Tuning an antibody against transcription elongation factor 1 homolog

The target is transcription elongation factor 1 homolog, a small zinc-binding protein from animals that travels with RNA polymerase II.

Target sequence: MGQRKSKPKPPPKKKMTGILETQFTCPFCNHEKSCDVKMDRARNTGVISCTVCLEDFQTPIKCQSESVDVYSDWIDAFEAANQ

Starting antibody Fv: VH: QVQLVESGPALVKPTQTLTLTCSFSGFSLSDSDLIISWIRQPPGKALEWLALIRSYDIKYYSSSLKTRLTISKDTSKSQVVLTMTNMDPVDTATYYCARIEKYREEGSVAFDLWGRGTLVTVSS VL: QPVLTQPPSASGTPGQRVTISCSGSSSFPSDYSASWYQQVPGTAPKLLIYGNSNRPSGVPDRFSGSKSATSASLAISGLQSEDEADYYCAATGTSDGNTIVFGGGTKLTVL

Predicted starting complex, target first:
């Protein structure tokens, strides 16, 4: 039985962004629906932060990026740091 | 050696805007983990959280006071500023700034360093 | 109305053990960590306990914290006269929408 970590598949990038924002689980404290995403498209930067443990992450974004893409990047960075 | 000092007016008239400054020394706001929060305490009453500011200009405000509060930071001056509009006598309180420490192994936070506080009286 | 509820007062005699409770919504403290603060009258609060049960450097080991399914607790053993103060619990991410919430405070009297 192989053990491997894989990143979650991003949800569809359109009409579902509001629902996805309320579904994000913080990787540090594991609280559900605890993460806020701020998309600064003028600076091509997304920031995600947990309102419970106050951990955060910043990542570059593109014009078609959605909040779930910022979250996916955070999860990838979290998993890489914990290997 | 690390400390926080609140400064601002001791007396404010009703409807005026209060501006408070938290000056800190022994560390730098350029640290990505630095989180500064404001808390107030009316005389003889409980502590009430107002706002916090953290890395990437992320800000949170008390839900009941959100429309009256603005928090900002100036890393070059090692300062955090709180602005509260439309002051009323019920806003008379000691205002504290405090540092929030992140305890990553715990997944928790706490106010590990407090200023001495500054009393703001709103005249009747 | 406070999200975190503490008894308004507590008392004990020197040498005794006193506990102060902090309770909230059904998700606290089971899902959220508590912190505890001591405020001697006329002074700023001081951190006693973070992460439910951890003491920062400089806090005597007679202060301890714990939680159950329904409440967080601060215990003070070997009670001393200088422990007379107000005590506050706090938590993040409670059900009232505030990022940080304090309890209403407990005034501890040493008899």
């Amino acid at each position: 039985m192989g053990q491997r970590k894989s990143k979650p598949k991003p949800p569809p990038k359109k009409k579902m962004t509001g629902i996805l924002e309320t579904q994000f689980t913080c990787p540090f404290c594991n609280h559900e629906k605890s993460c806020d995403v701020k998309m600064d498209r003028a600076r091509n930067t997304g920031v995600i932060s947990c309102t419970v443990c106050l951990e955060d992450f910043q990542t570059p974004i593109k014009c078609q990026s959605e909040s779930v893409d910022v979250y996916s990047d955070w999860i990838d960075a979290f998993e890489a740091a914990n290997q | 050696q690390v400390q926080l000092v609140e400064s601002g007016p001791a007396l404010v008239k009703p409807t005026q805007t209060l501006t408070l400054t938290c000056s800190f020394s022994g560390f730098s706001l350029s640290d990505s983990d630095l989180i500064i929060s404001w808390i107030r305490q009316p005389p003889g009453k409980a502590l009430e959280w107002l706002a916090l500011i953290r890395s990437y200009d992320i800000k949170y405000y008390s839900s009941s006071l959100k429309t009256r509060l603005t928090i900002s930071k100036d890393t070059s001056k090692s300062q955090v500023v709180l602005t509260m509009t439309n002051m009323d006598p019920v806003d008379t309180a000691t205002y504290y700034c405090a540092r929030i420490e992140k305890y990553r192994e715990e997944g928790s936070v706490a106010f590990d360093l407090w200023g001495r506080g500054t009393l703001v009286t709103v005249s009747s | 109305q406070p999200v975190l509820t503490q008894p308004p007062s507590a008392s004990g005699t020197p040498g005794q053990r006193v506990t102060i409770s902090c309770s909230g919504s059904s998700s606290f403290p089971s899902d959220y960590s508590a912190s505890w603060y001591q405020q001697v009258p006329g002074t700023a609060p001081k951190l006693l306990i973070y992460g439910n049960s951890n003491r920062p450097s400089g806090v005597p080991d007679r202060f301890s914290g714990s939680k159950s399914a329904t409440s967080a607790s601060l215990a003070i053993s070997g009670l001393q006269s200088e422990d007379e103060a107000d005590y506050y619990c706090a938590a993040t991410g409670t059900s009232d929408g505030n990022t940080i919430v304090f309890g209403g405070g407990t005034k501890l009297t040493v008899l």

The site spans a strand face, including V47, S49, the hydrophobic L54 and the acidic E55 and D56, and the neighbouring loops, which carry F28, H31, T51, V52 and C53. Antibody residues are always marked heavy or light, and unmarked residues are the target's. Numbering runs sequentially along each chain, not by an antibody scheme.

Every structure and binding effect here is computed by a model rather than measured. Each trial modifies the best design so far and is compared with it.

What happens with heavy I100S and light T92W? Heavy I100, in CDR-H3, rests against L54, while light T92, in CDR-L3, touches V52 and hydrogen bonds to its backbone. The variant ranks far lower, and the model cannot place it reliably. Serine may leave L54 poorly covered, or tryptophan may crowd V52, but the pair does not separate these possibilities.

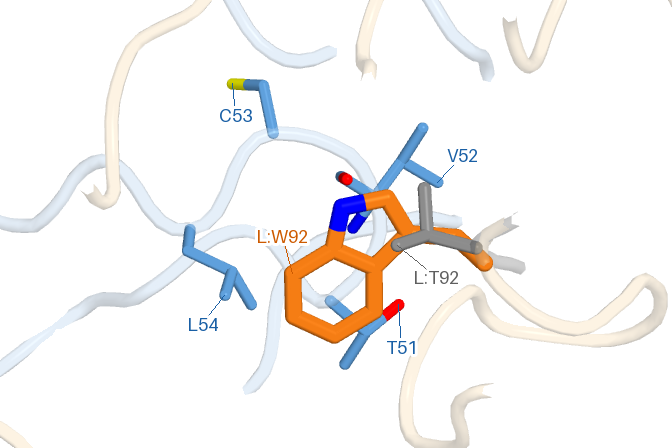
Light T92W near target T51, V52, C53 and L54, with the variant laid onto the earlier pose, the old side chain gray, the new one orange and the target blue. In every panel, a dashed line is a polar contact in that particular model; a bond that most other predictions lack is treated as absent in the text.

How do heavy G107R and light D31Y fare? Heavy G107 only grazes C29 and C53, and light D31, in CDR-L1, hydrogen bonds to H31 through its backbone. The predicted effect is neutral. The arginine lies against F28 and bonds to its backbone, while the tyrosine loses the H31 bond and heavy I58 slips off D56. Gains and losses may cancel.

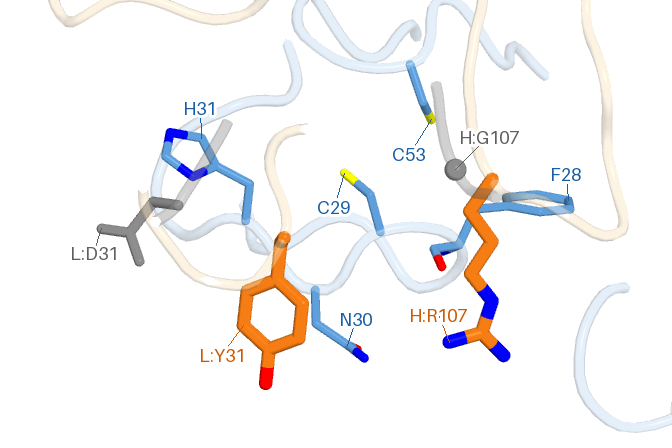
Heavy G107R and light D31Y with target F28, C29, N30, H31 and C53.

What about heavy L52F with heavy K102I? Heavy L52, in CDR-H2, hardly reaches L54, whereas heavy K102 lies along L54 and E55 and forms a salt bridge with the latter. This pair comes out behind in the prediction, with no dependable pose. Isoleucine cannot pair with an acid, a plausible cost, though the bulkier phenylalanine could also be responsible.

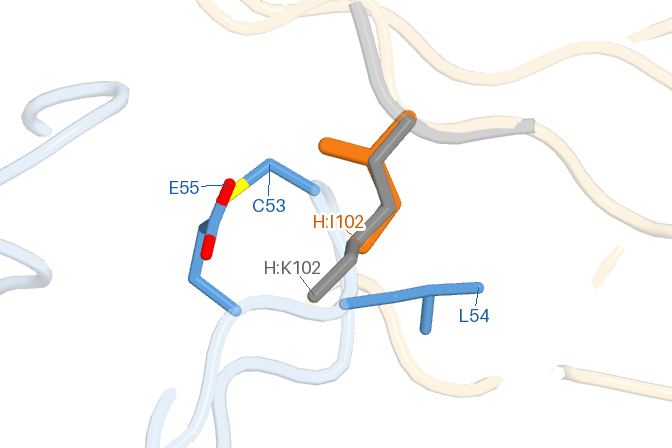
Heavy K102I near target C53, L54 and E55, with the variant laid onto the earlier pose.

What follows from heavy I58R and heavy V109T? Heavy I58 sits on V47, S49 and D56, and heavy V109 covers C53 and L54. The changes are predicted to be harmful, and the binding pose is uncertain. Both put polar groups where hydrocarbon met the target, which may suit these patches poorly.

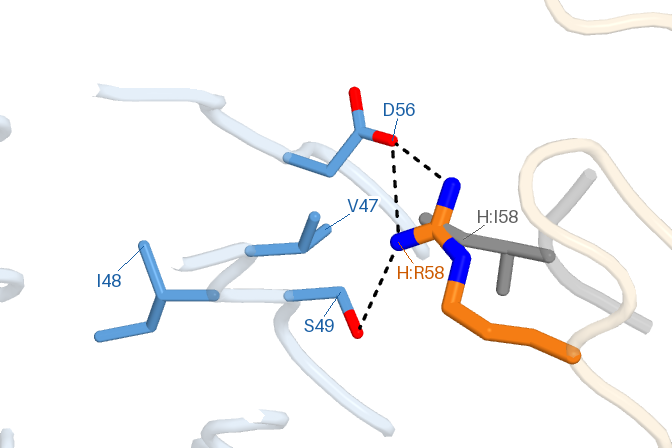
Heavy I58R with target V47, I48, S49 and D56.

How does the design respond to heavy Y56S and heavy K102R? The tyrosine spreads across V47, D56 and Q58, and the lysine pairs with E55. The ranking is about the same. Serine gives up the ring's packing but hydrogen bonds to D56, as heavy S55 stops doing so. Arginine retains the E55 salt bridge and adds a bond to the L54 backbone, perhaps offsetting the lost packing.

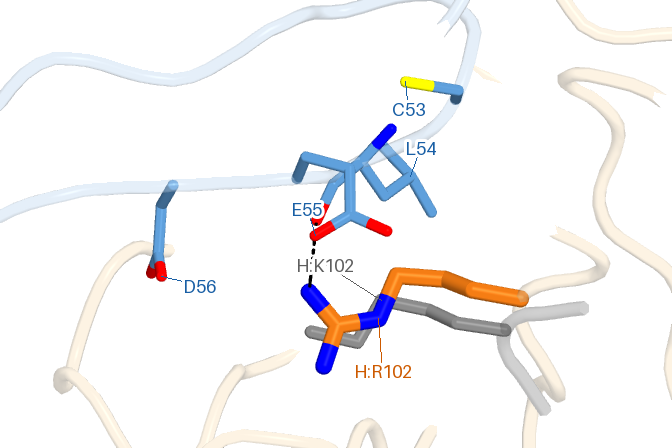
Heavy K102R with target C53, L54, E55 and D56.

What do heavy L52A and heavy S108A do? The original residues merely brush L54 and C53, respectively. Together the substitutions are predicted to be harmless. Neither alanine makes much contact, consistent with peripheral roles. Heavy I58 also loses V47 and D56, and heavy Y60 its bond to S49, so those contacts appear to have some slack.

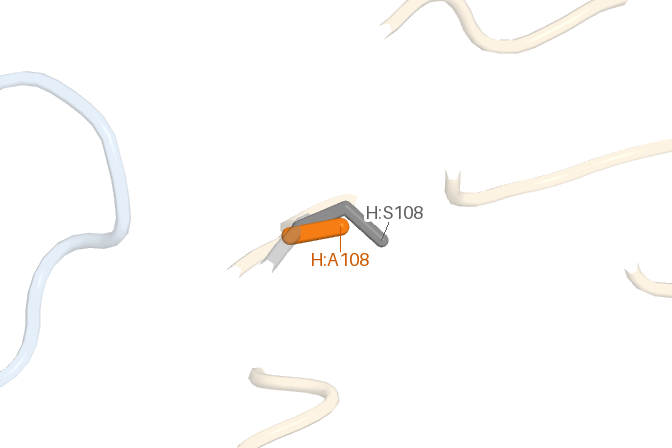
Heavy S108A, with no target residue close enough to be drawn.

And heavy S55R on its own? This CDR-H2 serine hydrogen bonds to D56. The modelled interaction is essentially unchanged. Arginine lies against D56 and forms a salt bridge, but heavy D33 now sits close to that same acid. Repulsion between the two aspartates may consume the benefit.

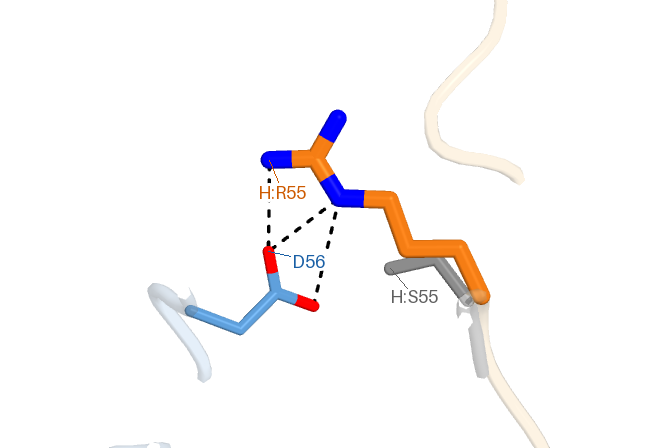
Heavy S55R with target D56.

What about the next position along, with heavy Y56R? The ring there contacts V47, D56 and Q58. The variant comes out level in the prediction. Arginine keeps Q58, loses V47 and makes a salt bridge to D56, apparently a fair exchange of packing for charge.

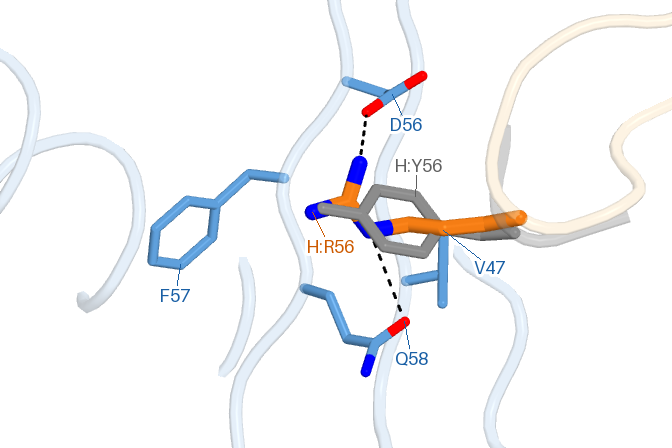
Heavy Y56R with target V47, D56, F57 and Q58.

How do light Y32R and light T99I compare? Light Y32 leans on H31 and V52, while light T99, in CDR-L3, just skims T51 and L54. The pair ranks higher and becomes the best design so far. Arginine hydrogen bonds to H31 while still touching V52, and isoleucine settles against T51. Elsewhere, heavy Y56 reaches F57 and heavy Y60 bonds to D36. The antibody may be seated more snugly overall, though neither substitution can claim the credit alone.

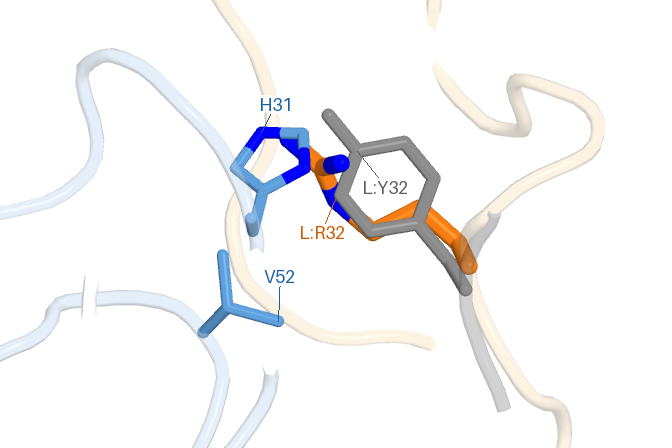
Light Y32R with target H31 and V52.

On that new background, what do heavy Y56N and light G93S do? The tyrosine now covers V47, D56, F57 and Q58, and the glycine lies at the fringe of T51 and V52. The predicted effect is negative. Asparagine offers only a hydrogen bond to D56, heavy S55 loses its own, and the new serine hardly touches T51. Lost packing may matter, but serine at heavy 56 was tolerated earlier alongside heavy K102R, so losing the ring is not the whole explanation.

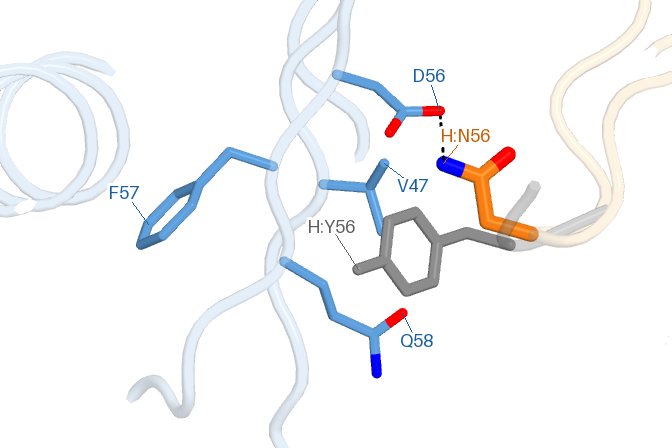
Heavy Y56N with target V47, D56, F57 and Q58.

What comes of heavy Y60L with heavy R104W? Heavy Y60 hydrogen bonds to D36 and S49 and rests on T51, while heavy R104 touches F28 and forms a salt bridge with E55. The variant falls far behind in the prediction, and no trustworthy pose emerges. Leucine has no hydroxyl and tryptophan no charge, so the likely cost is losing polar anchors on both sides of the site.

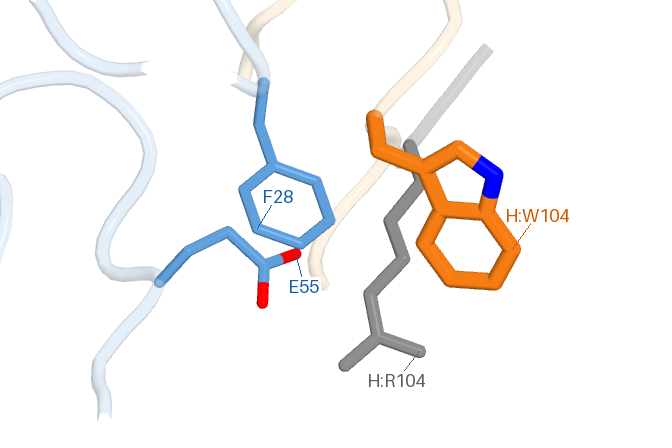
Heavy R104W near target F28 and E55, with the variant laid onto the earlier pose.

What if heavy R104H is paired with light G93W? The arginine holds F28 and E55, and the glycine is only marginally near T51 and V52. The modelled interaction gets weaker. Histidine touches both of the arginine's partners, but a hydrogen bond replaces the salt bridge. Tryptophan finds no stable partner, and heavy Y56 and heavy I58 lose some strand packing. Either the missing charge or the added bulk could be the cause.

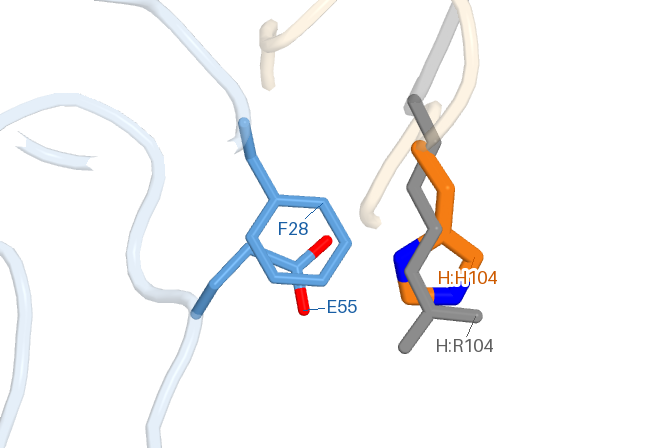
Heavy R104H with target F28 and E55.

What does heavy R54K do by itself? This CDR-H2 arginine lies against L54 and D56, bonds to the L54 backbone and forms a salt bridge with D56. The substitution is predicted to be helpful, giving a new best design so far. Lysine preserves the backbone bond and salt bridge and adds a hydrogen bond to S49, although light R32 loses its bond to H31. The compact amine may fit among these partners more easily than arginine's broad tip.

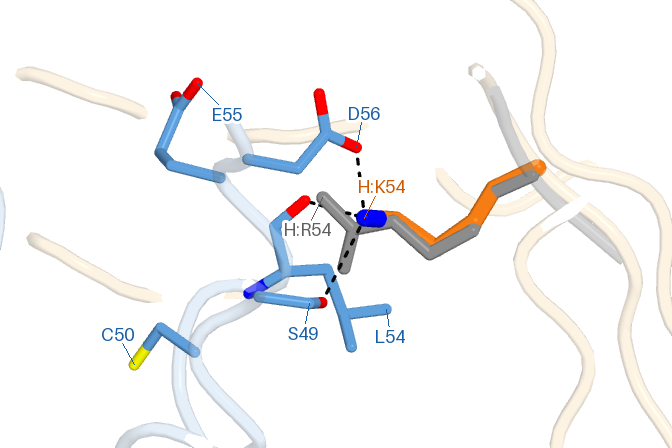
Heavy R54K with target S49, C50, L54, E55 and D56.

How does heavy Y60L fare alongside heavy R104F? The tyrosine still engages D36, S49 and T51, and the arginine E55. This design ranks much lower. Leucine abandons all three partners and only brushes L54, while phenylalanine lies on F28 and E55 without a salt bridge. Aromatic packing seems unable to repay the polar losses, though their separate costs remain unknown.

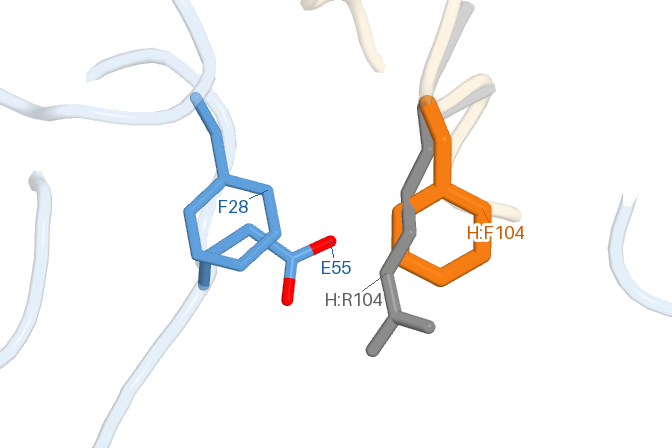
Heavy R104F with target F28 and E55, the old binder laid onto the new pose.

What is the effect of light R32N? At this stage the arginine's only firm contact is V52. The prediction shows no real change. Asparagine scarcely reaches H31 or V52, suggesting that a long, charged side chain is dispensable here on this background.

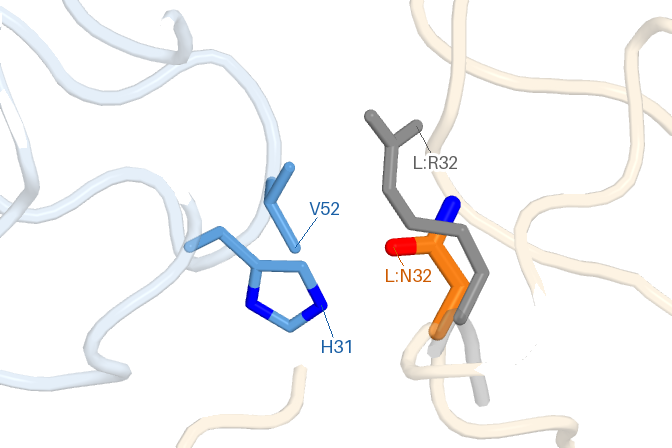
Light R32N with target H31 and V52.

What happens when heavy I58S joins light T92Y? The isoleucine covers V47, S49 and D56, and the threonine holds V52 by packing and a backbone hydrogen bond. The predicted effect is strongly negative. Both replacements make only glancing contact, and D56 loses its salt bridge to heavy K54 and its bond to heavy S55. Serine may be too short for the strand face, and tyrosine, like tryptophan before it, may be too large beside V52.

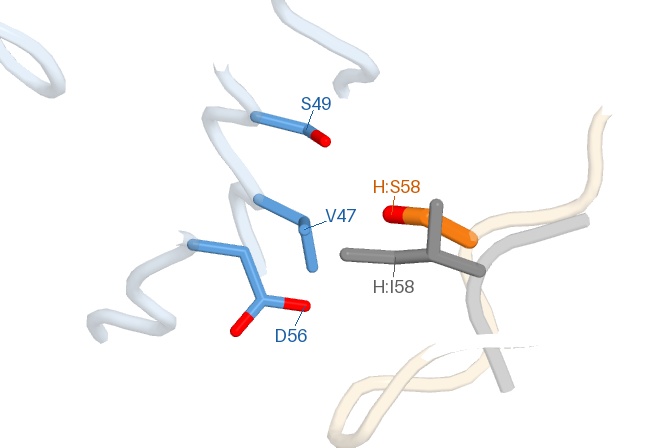
Heavy I58S with target V47, S49 and D56.

What about heavy I35Q with heavy Y56N? Heavy I35, in CDR-H1, contacts L54, and the tyrosine spans V47, D56, F57 and Q58. The modelled interaction gets much weaker. Glutamine still touches L54, and asparagine again bonds only to D56. New bonds form to the L54 and T51 backbones, but heavy K54, heavy S55 and heavy Y60 lose theirs to S49, D56 and D36, respectively. A polar amide against leucine may compound the loosened hold on the strands.

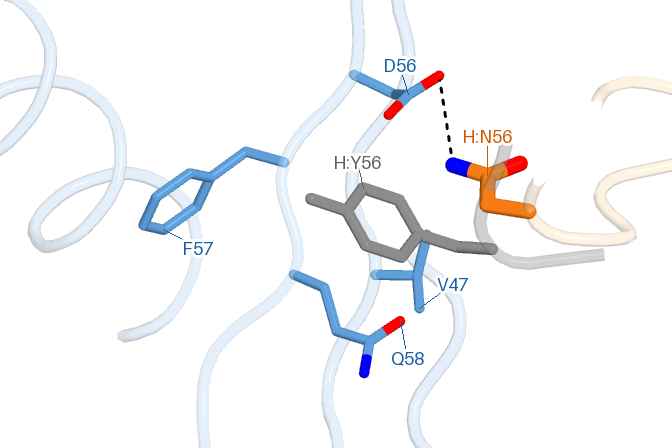
Heavy Y56N with target V47, D56, F57 and Q58.

How do heavy S55R and light T92S work together? The heavy serine bonds to D56, and the light threonine touches V52 and bonds to its backbone. The pair comes out ahead in the prediction and is kept. Arginine again forms a salt bridge with D56, with heavy D33 nearby, and the new serine preserves both V52 contacts. Light R32 regains its H31 bond, while heavy K54 trades its S49 bond for packing on D56. Since heavy S55R alone was neutral earlier, the gain may come from the smaller serine, the combination or the changed background.

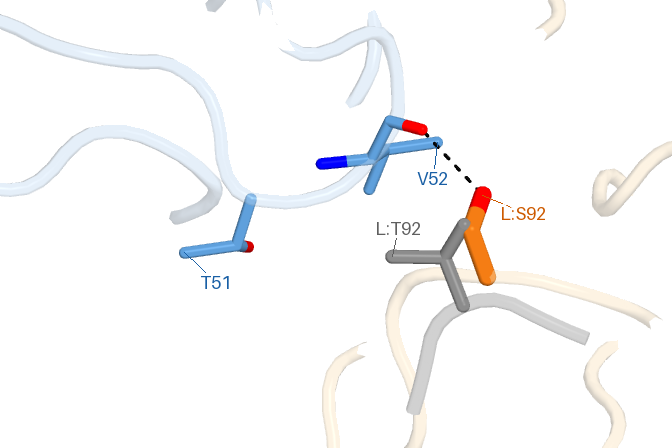
Light T92S with target T51 and V52.

This is the best design overall, carrying heavy R54K and S55R and light Y32R, T92S and T99I. It ranks far higher than the start, and its interface is predicted with confidence.

Final sequence: VH: QVQLVESGPALVKPTQTLTLTCSFSGFSLSDSDLIISWIRQPPGKALEWLALIKRYDIKYYSSSLKTRLTISKDTSKSQVVLTMTNMDPVDTATYYCARIEKYREEGSVAFDLWGRGTLVTVSS VL: QPVLTQPPSASGTPGQRVTISCSGSSSFPSDRSASWYQQVPGTAPKLLIYGNSNRPSGVPDRFSGSKSATSASLAISGLQSEDEADYYCAASGTSDGNIIVFGGGTKLTVL

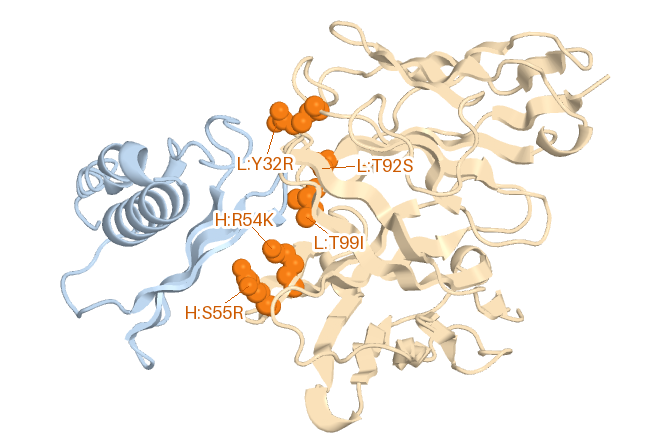
The final complex, with the target pale blue, the binder pale orange and side chains that differ from the start as orange spheres.

For this target, the predictions favor a hydrophobic cover on L54 flanked by positive charge. Heavy I35, I100 and V109 supply the cover, heavy K54 and R55 meet D56, and heavy K102 and R104 meet E55. The clearest single preference is lysine over arginine at heavy 54. Simply adding another arginine near D56 brought no predicted gain.

On the strand face, the predictions favor isoleucine at heavy 58, a tyrosine at heavy 60 to reach D36 and S49, and a long side chain such as tyrosine or arginine at heavy 56. At the loop, they favor a small hydroxyl residue at light 92 for the V52 backbone, with isoleucine at light 99 against T51. Light 32 appears more forgiving.

The changes to avoid, inferred from paired substitutions, are large aromatics at light 92, polar residues around L54's hydrophobic side chain, asparagine at heavy 56, loss of heavy I58 or Y60, and removal of the positive charges facing E55.